# Designing a minibinder for a DinB family protein from Radiobacillus

Target sequence: MISSLEIYKKQRMYSWNKEGWFVPLSLSLEGLGATDAAWKPPQGGNTIWQMVNHMNYWNERILLGLNGKSYVSNLPNEDTFGDPGHAEDTSGWSDTLKRTHRIANEIEKMLDELTEEELQVLPVYKDLSEWMMHDAYHTGQIVLLRKLQGSWPMKRG

Starting binder: SSDEDDRTLRAAAQAAIANPDDFELAFQFARAIRRILSSPDPTDAQREAVSDYVRQFVQAVEQFEADSGGSDGSASGFSFFRNQRPQ

The predicted pose of the binder on its target:
């Protein structure tokens, strides 16, 4: 019988760095520089940089919950997107991506260390099934924006 | 000690089961489980006790949520995402 923990480990893998039915988050950001991350869609909406800020915020809350800590948000959802970014701020974009990679690695480590029994009693357990879809949802938005702005590779391997 | 870990597990489990909406008690219960299961050689009795307490806790949470009218966004602070949807 496959446990919830085993299922969540697989779903995390396919949402973060393994391509299955769709492009995972890490590959959706590959080769993207600050200029394109800060690109403002013509009809409005969030930049890719803002989408990454938003995912970093919520993924860190999940990581806190997996670590047995309070994970209740102290921001309204709209504030979790943060600054739209700046086209010439290469170091700021690099720092944002470093945070994305750090959080992803720490989540993977926690899921590897937890037992099913421990996971089932953590308050965050009730949030995990919805959380698993959140990164994939925004990854789809990122890929679409990259296609619209011309930064998505014509060939994908 | 193993006896102390067993007593801590029992106390944490009973408190969490009695108060299924209290996040801090759930965290204490999770830590007590980790202490038992991460030891080099948990006994079969310890594993069975953990399994039994977890089952009781899950049932208590389910009953609390049923009694609270479900997760309609106005009633529950237990699940963060149910009261505020990330977009």
């Amino acid at each position: 019988m496959i446990s919830s923990l085993e299922i969540y480990k697989k779903q995390r893998m396919y949402s973060w760095n393994k391509e299955g039915w769709f492009v995972p988050l890490s590959l959706s950001l590959e080769g993207l520089g600050a200029t394109d991350a800060a690109w403002k869609p013509p009809q409005g909406g969030n930049t890719i940089w803002q989408m990454v800020n938003h995912m970093n915020y919520w993924n860190e809350r999940i990581l806190l919950g997996l670590n047995g800590k309070s994970y209740v948000s102290n921001l309204p959802n709209e504030d979790t997107f943060g600054d739209p970014g700046h086209a010439e701020d290469t170091s700021g974009w690099s720092d944002t991506l470093k945070r994305t990679h750090r959080i992803a690695n720490e989540i993977e480590k926690m899921l590897d260390e937890l037992t099913e029994e421990e996971l089932q009693v953590l308050p965050v357990y009730k949030d995990l099934s919805e959380w698993m879809m959140h990164d994939a949802y925004h990854t789809g938005q990122i890929v679409l924006l990259r296609k619209l702005q011309g930064s998505w590779p014509m060939k994908r391997g | 000690s193993s006896d102390e870990d067993d007593r801590t597990l029992r106390a944490a489990a009973q408190a969490a089961i009695a108060n299924p909406d209290d996040f801090e008690l759930a965290f204490q219960f999770a830590r007590a489980i980790r202490r038992i299961l991460s030891s080099p050689d948990p006994t079969d009795a310890q594993r069975e006790a953990v399994s039994d307490y977890v089952r009781q806790f899950v049932q208590a949470v389910e009953q609390f949520e049923a009694d609270s009218g479900g997760s309609d966004g106005s009633a529950s602070g237990f699940s963060f995402f149910r009261n505020q949807r990330p977009q």

All structures and outcomes here are computed predictions, and none has been confirmed by experiment.

## D21->E/V61->Y

Problem: Is the D21->E/V61->Y design predicted to bind less well than the starting binder?

Solution: No; better binding is predicted. Binder V61, in helix 3, has no lasting contact, whereas tyrosine reaches target K126, which loses its salt bridge to binder E65. Loop position 21 stays off the target. A ring against lysine's long chain may explain the gain, though neither substitution is tested alone. Both enter the working design.

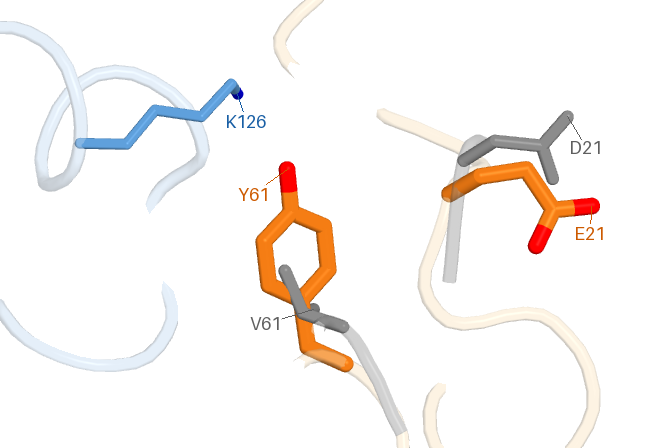
V61->Y and D21->E are shown with target K126, with old side chains gray, new ones orange and target residues blue. These views use one predicted model apiece and draw its polar contacts as dashes; the text counts only contacts that most of the models share.

## F29->Y/A30->G/F78->W/R85->F

Problem: Does F29->Y/A30->G/F78->W/R85->F help or hurt?

Solution: It is predicted to hurt badly, leaving no reliable pose. Previously, binder F29 and A30 in helix 2 meet target V121 and L122, F78 lies against target W58, Y71, V72 and D127, and R85 only grazes the target. Glycine may loosen the helix or tryptophan crowd its site, but the effects cannot be separated.

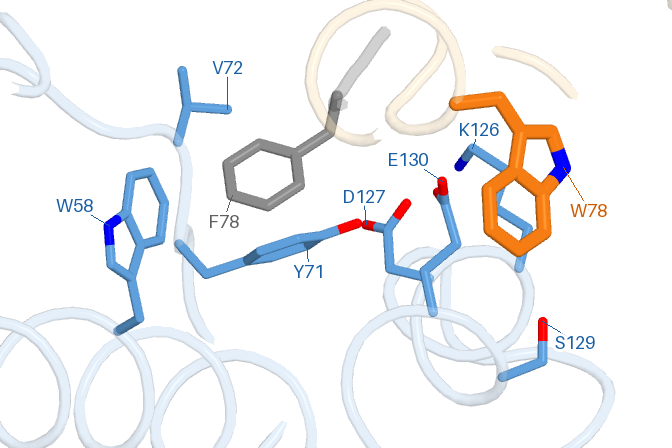
F78->W, laid onto the earlier pose, is shown with target W58, Y71, V72 and D127.

## F27->L

Problem: Is predicted binding lost with F27->L?

Solution: Yes, predicted binding declines sharply. Binder F27, in helix 2, spans target G68, K69, L122 and P123; leucine keeps only G68. Binder A30 also loses target L122. The broad ring probably bridges two stretches of the target that a smaller side chain cannot.

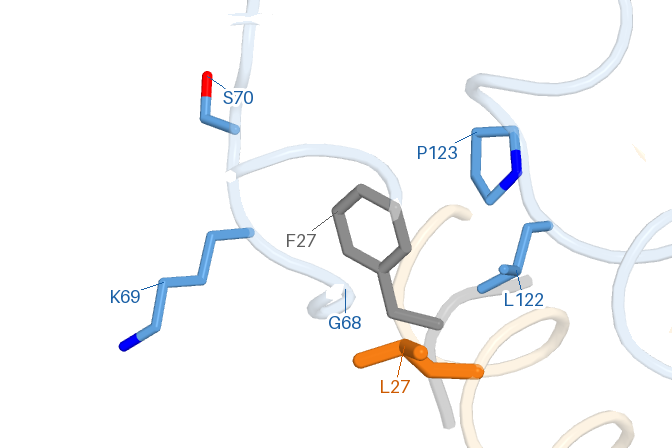
F27->L is shown with target G68, K69, L122 and P123.

## F23->N/Q84->N

Problem: Does F23->N/Q84->N weaken the modelled interaction?

Solution: No, the modelled interaction is essentially unaffected. At binder position 23, asparagine keeps target P123 but gives up Y71. Loop position 84 goes from glancing contacts to none that persist. Neither original side chain appears essential, and the working design stays unchanged.

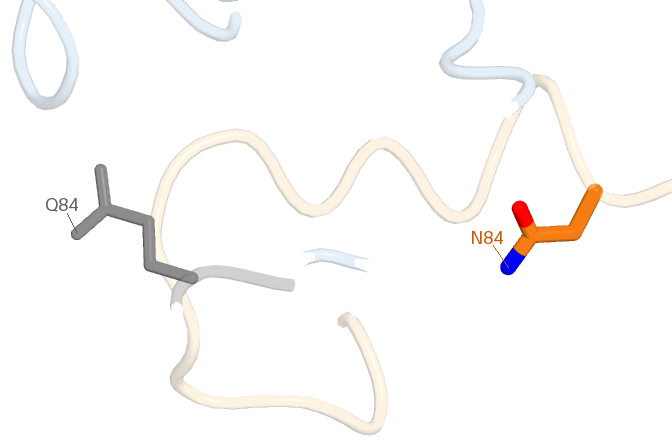
Q84->N is shown with the old binder laid onto the new pose and no target residue close enough to draw.

## F80->H

Problem: Is the F80->H design expected to bind less well than the working design?

Solution: No, comparable binding is expected. Binder loop residue F80 rests on target W58, W131 and H134, while histidine merely brushes S73. The pose shifts and binder F81 picks up target W58, perhaps compensating. The working design keeps F80.

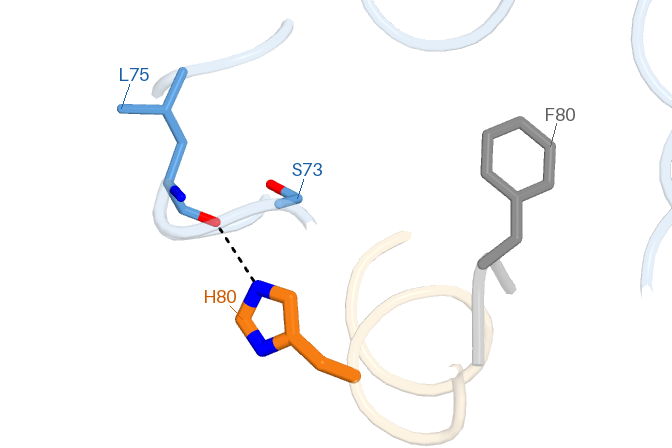
F80->H is shown with target S73 and L75, the old binder laid onto the new pose.

## F27->P

Problem: Does F27->P help or hurt?

Solution: It hurts predicted binding. The pose moves, and proline at binder position 27, like leucine, retains only target G68, again suggesting that the ring's reach matters. Proline can also distort a helix, so it is unclear why it costs less than leucine.

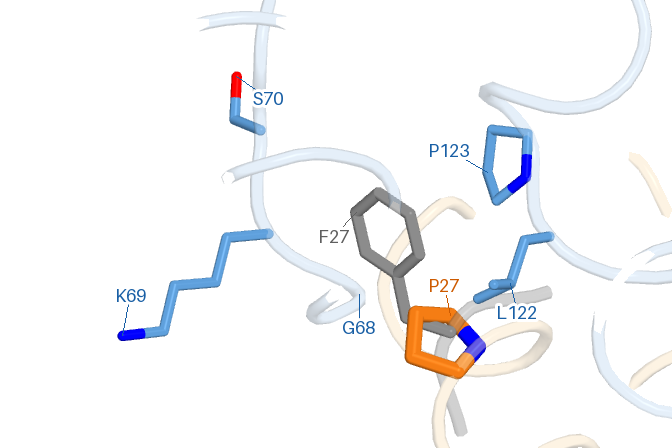
F27->P is shown with target G68, K69, L122 and P123.

## V58->R

Problem: Is predicted binding lost with V58->R?

Solution: No, predicted binding is gained. Binder V58, in helix 3, hardly reaches target Q120. In a shifted pose, arginine hydrogen-bonds to the Q120 backbone and lies against Q120 and Y125. Its length and hydrogen-bonding tip plausibly account for the gain. R58 joins the working design.

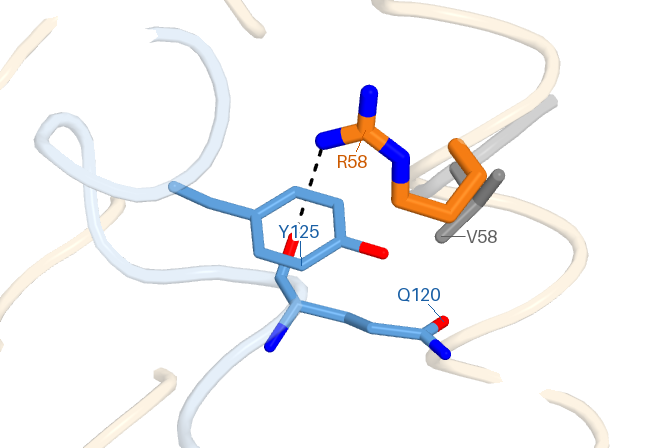
V58->R is shown with target Q120 and Y125.

## A26->S/R58->V/Y61->V/S76->A

Problem: Does A26->S/R58->V/Y61->V/S76->A weaken the modelled interaction?

Solution: Yes, it greatly weakens the modelled interaction. Valine at binder position 58 forfeits the hydrogen bond and packing at target Q120 and Y125. Little changes at the others: 26 stays on target P123, 61 skims K126, and 76 remains out of contact. Losing R58 probably contributes, given its earlier benefit alone.

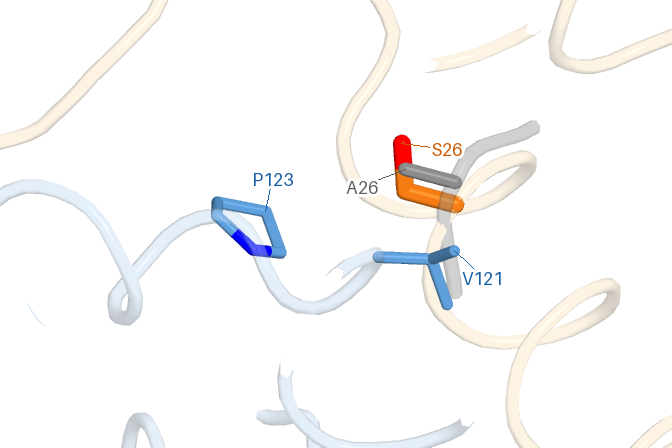
A26->S is shown with target V121 and P123.

## F27->Y/I33->R

Problem: Is the F27->Y/I33->R design predicted to bind less well than the working design?

Solution: Yes, much weaker binding is predicted, with no dependable pose. Beforehand, binder F27 covers target G68, K69 and P123, and I33 sits against E117, E118 and V121. Despite the nearby glutamates, arginine may be too long and polar here, though tyrosine's added hydroxyl could also be responsible.

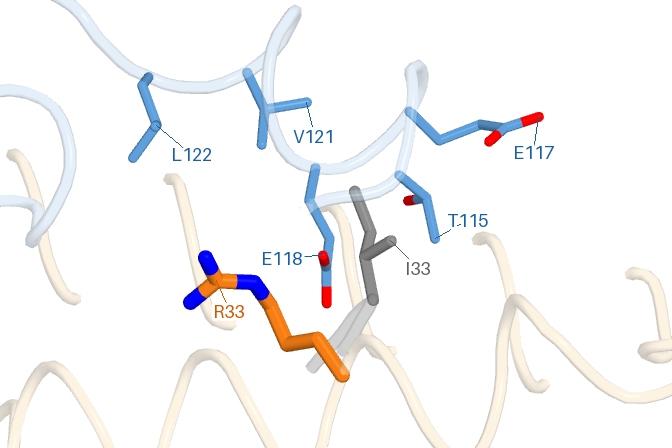
I33->R is shown with target E117, E118 and V121.

## F23->Q/A26->S/S38->K/G77->K

Problem: Does F23->Q/A26->S/S38->K/G77->K help or hurt?

Solution: It helps predicted binding. Binder positions 23 and 26 keep target P123 despite turning polar. Position 38 in helix 2, previously out of contact, now hydrogen-bonds to the target E113 backbone, while 77 loses a faint touch on target V72. The new bond is a plausible but unisolated cause. All four substitutions enter the working design.

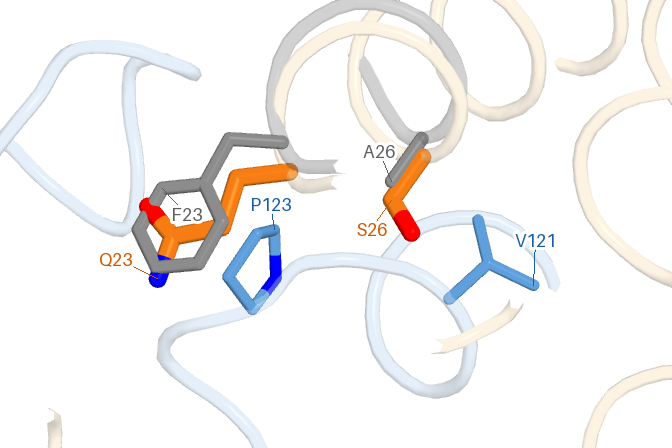
F23->Q and A26->S are shown with target V121 and P123.

## R34->F/F80->L

Problem: Is predicted binding lost with R34->F/F80->L?

Solution: Yes, predicted binding falls steeply. Phenylalanine at binder position 34, in helix 2, still touches target E118 but cannot form arginine's salt bridge. Binder L80 keeps F80's contacts and adds packing on target I62 and D127. The missing charge pair is the likelier cause, although the two substitutions are not separated.

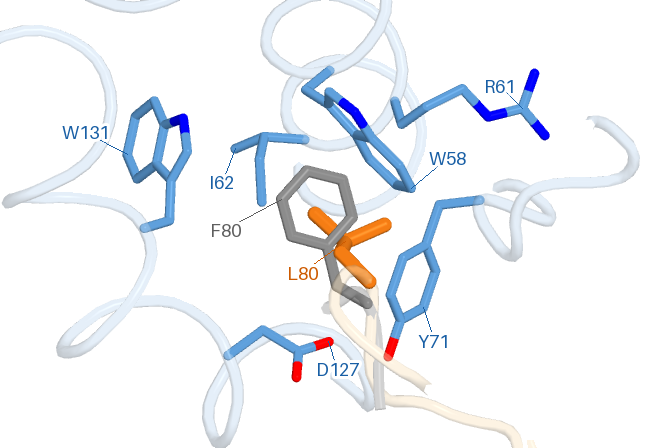
F80->L is shown with target W58, R61, I62, Y71 and D127.

## A30->P

Problem: Does A30->P weaken the modelled interaction?

Solution: Yes, it weakens the modelled interaction. Binder A30 touches target L122, and proline adds E118 and V121. However, the pose shifts, binder F27 loses target P123, and the tail's contacts rearrange. Proline lacks a backbone NH and probably strains helix 2, outweighing its extra contacts.

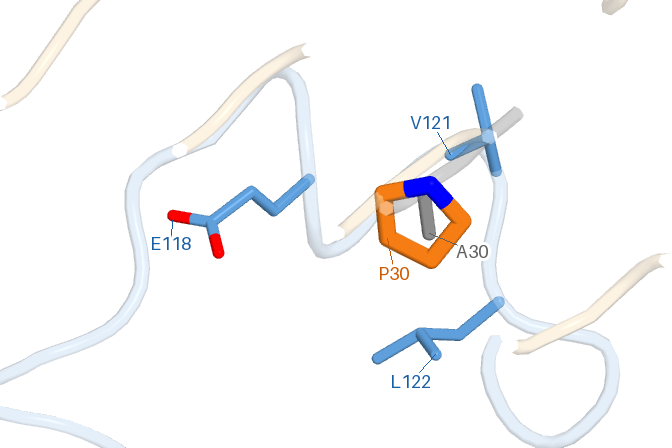
A30->P is shown with target E118, V121 and L122.

## F80->D

Problem: Is the F80->D design expected to bind less well than the working design?

Solution: No, similar binding is expected. Binder F80 lies against target W58, R61 and Y71, with a backbone hydrogen bond to D127; aspartate only grazes V72 and K126. As with histidine, losing these contacts costs little, suggesting that this loop position is not an anchor. The working design is unchanged.

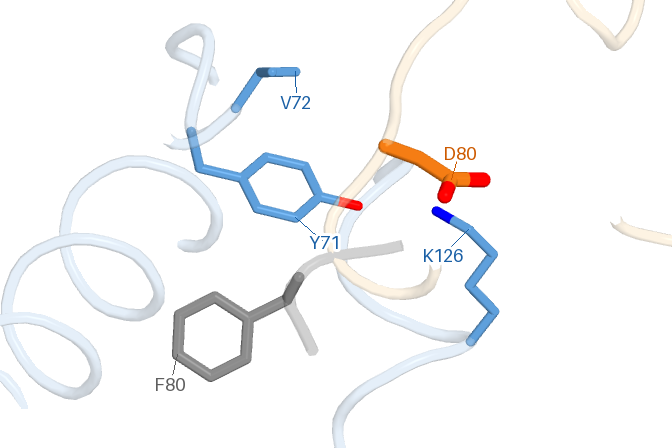
F80->D is shown with target Y71, V72 and K126, the old binder laid onto the new pose.

## F57->L

Problem: Does F57->L help or hurt?

Solution: It is predicted to hurt. Both side chains at binder position 57, in helix 3, touch target V121, so the contacts do not explain the decline. The larger ring may cover V121 more fully or better support the binder's helices.

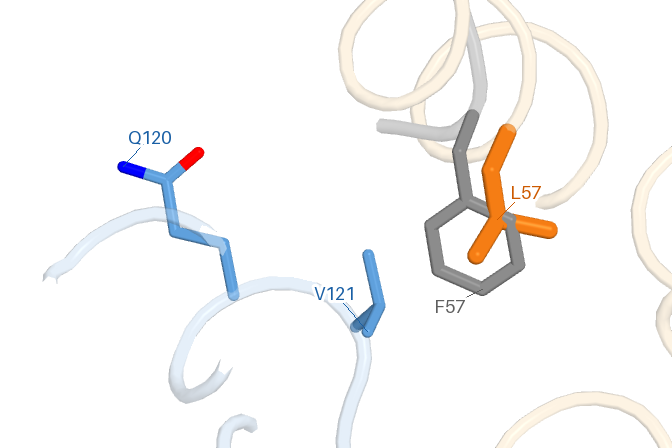
F57->L is shown with target Q120 and V121.

## I33->Y/V50->K

Problem: Is predicted binding lost with I33->Y/V50->K?

Solution: Yes, predicted binding drops heavily, and no trustworthy pose emerges. Binder I33 and V50 both originally lie against target E117, with I33 also reaching E118 and V121. Lysine might seem to suit a glutamate, but this site may need compact nonpolar groups. Either substitution could be responsible.

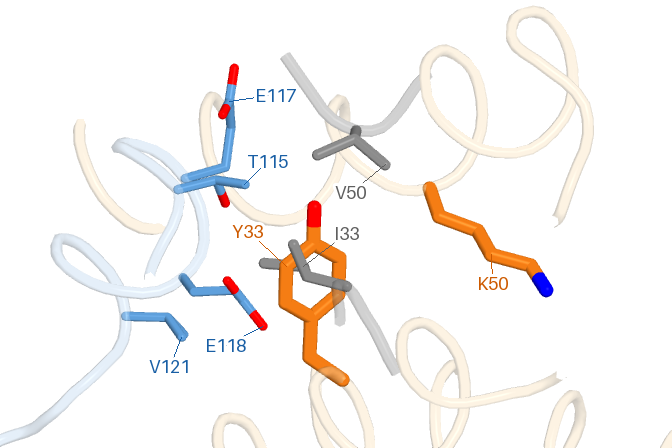
I33->Y and V50->K are shown with target E117, E118 and V121.

## What this target wants from a binder

The best design carries D21->E/F23->Q/A26->S/S38->K/V58->R/V61->Y/G77->K. It is predicted to bind far better than the starting binder, with a confidently modelled interface.

Final binder: SSDEDDRTLRAAAQAAIANPEDQELSFQFARAIRRILKSPDPTDAQREAVSDYVRQFRQAYEQFEADSGGSDGSASKFSFFRNQRPQ

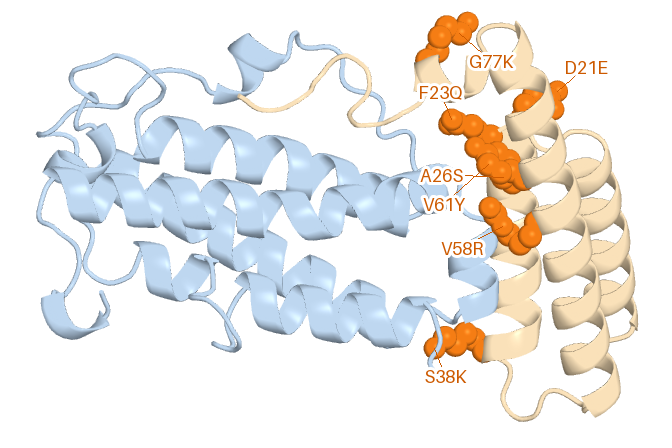
The whole final complex is shown with the target pale blue, the binder pale orange and changed side chains as orange spheres.

The predictions favor binder helices 2 and 3 packed along target E117 to P123. Single substitutions support phenylalanine at binder position 27, spanning target G68, K69 and P123; phenylalanine at 57, on target V121; alanine over proline at 30; and arginine at 58, reaching the target Q120 backbone.

Combined substitutions suggest, less firmly, keeping binder I33 and V50 compact and nonpolar, R34 paired with target E118, K38 near the target E113 backbone, and Y61 near target K126. Binder positions 23, 26 and 80 appear to accept polar side chains.

The predictions disfavor shrinking the rings at binder positions 27 and 57, placing proline in helix 2, and designs that remove R34's charge or put bulky or charged groups at 33 and 50.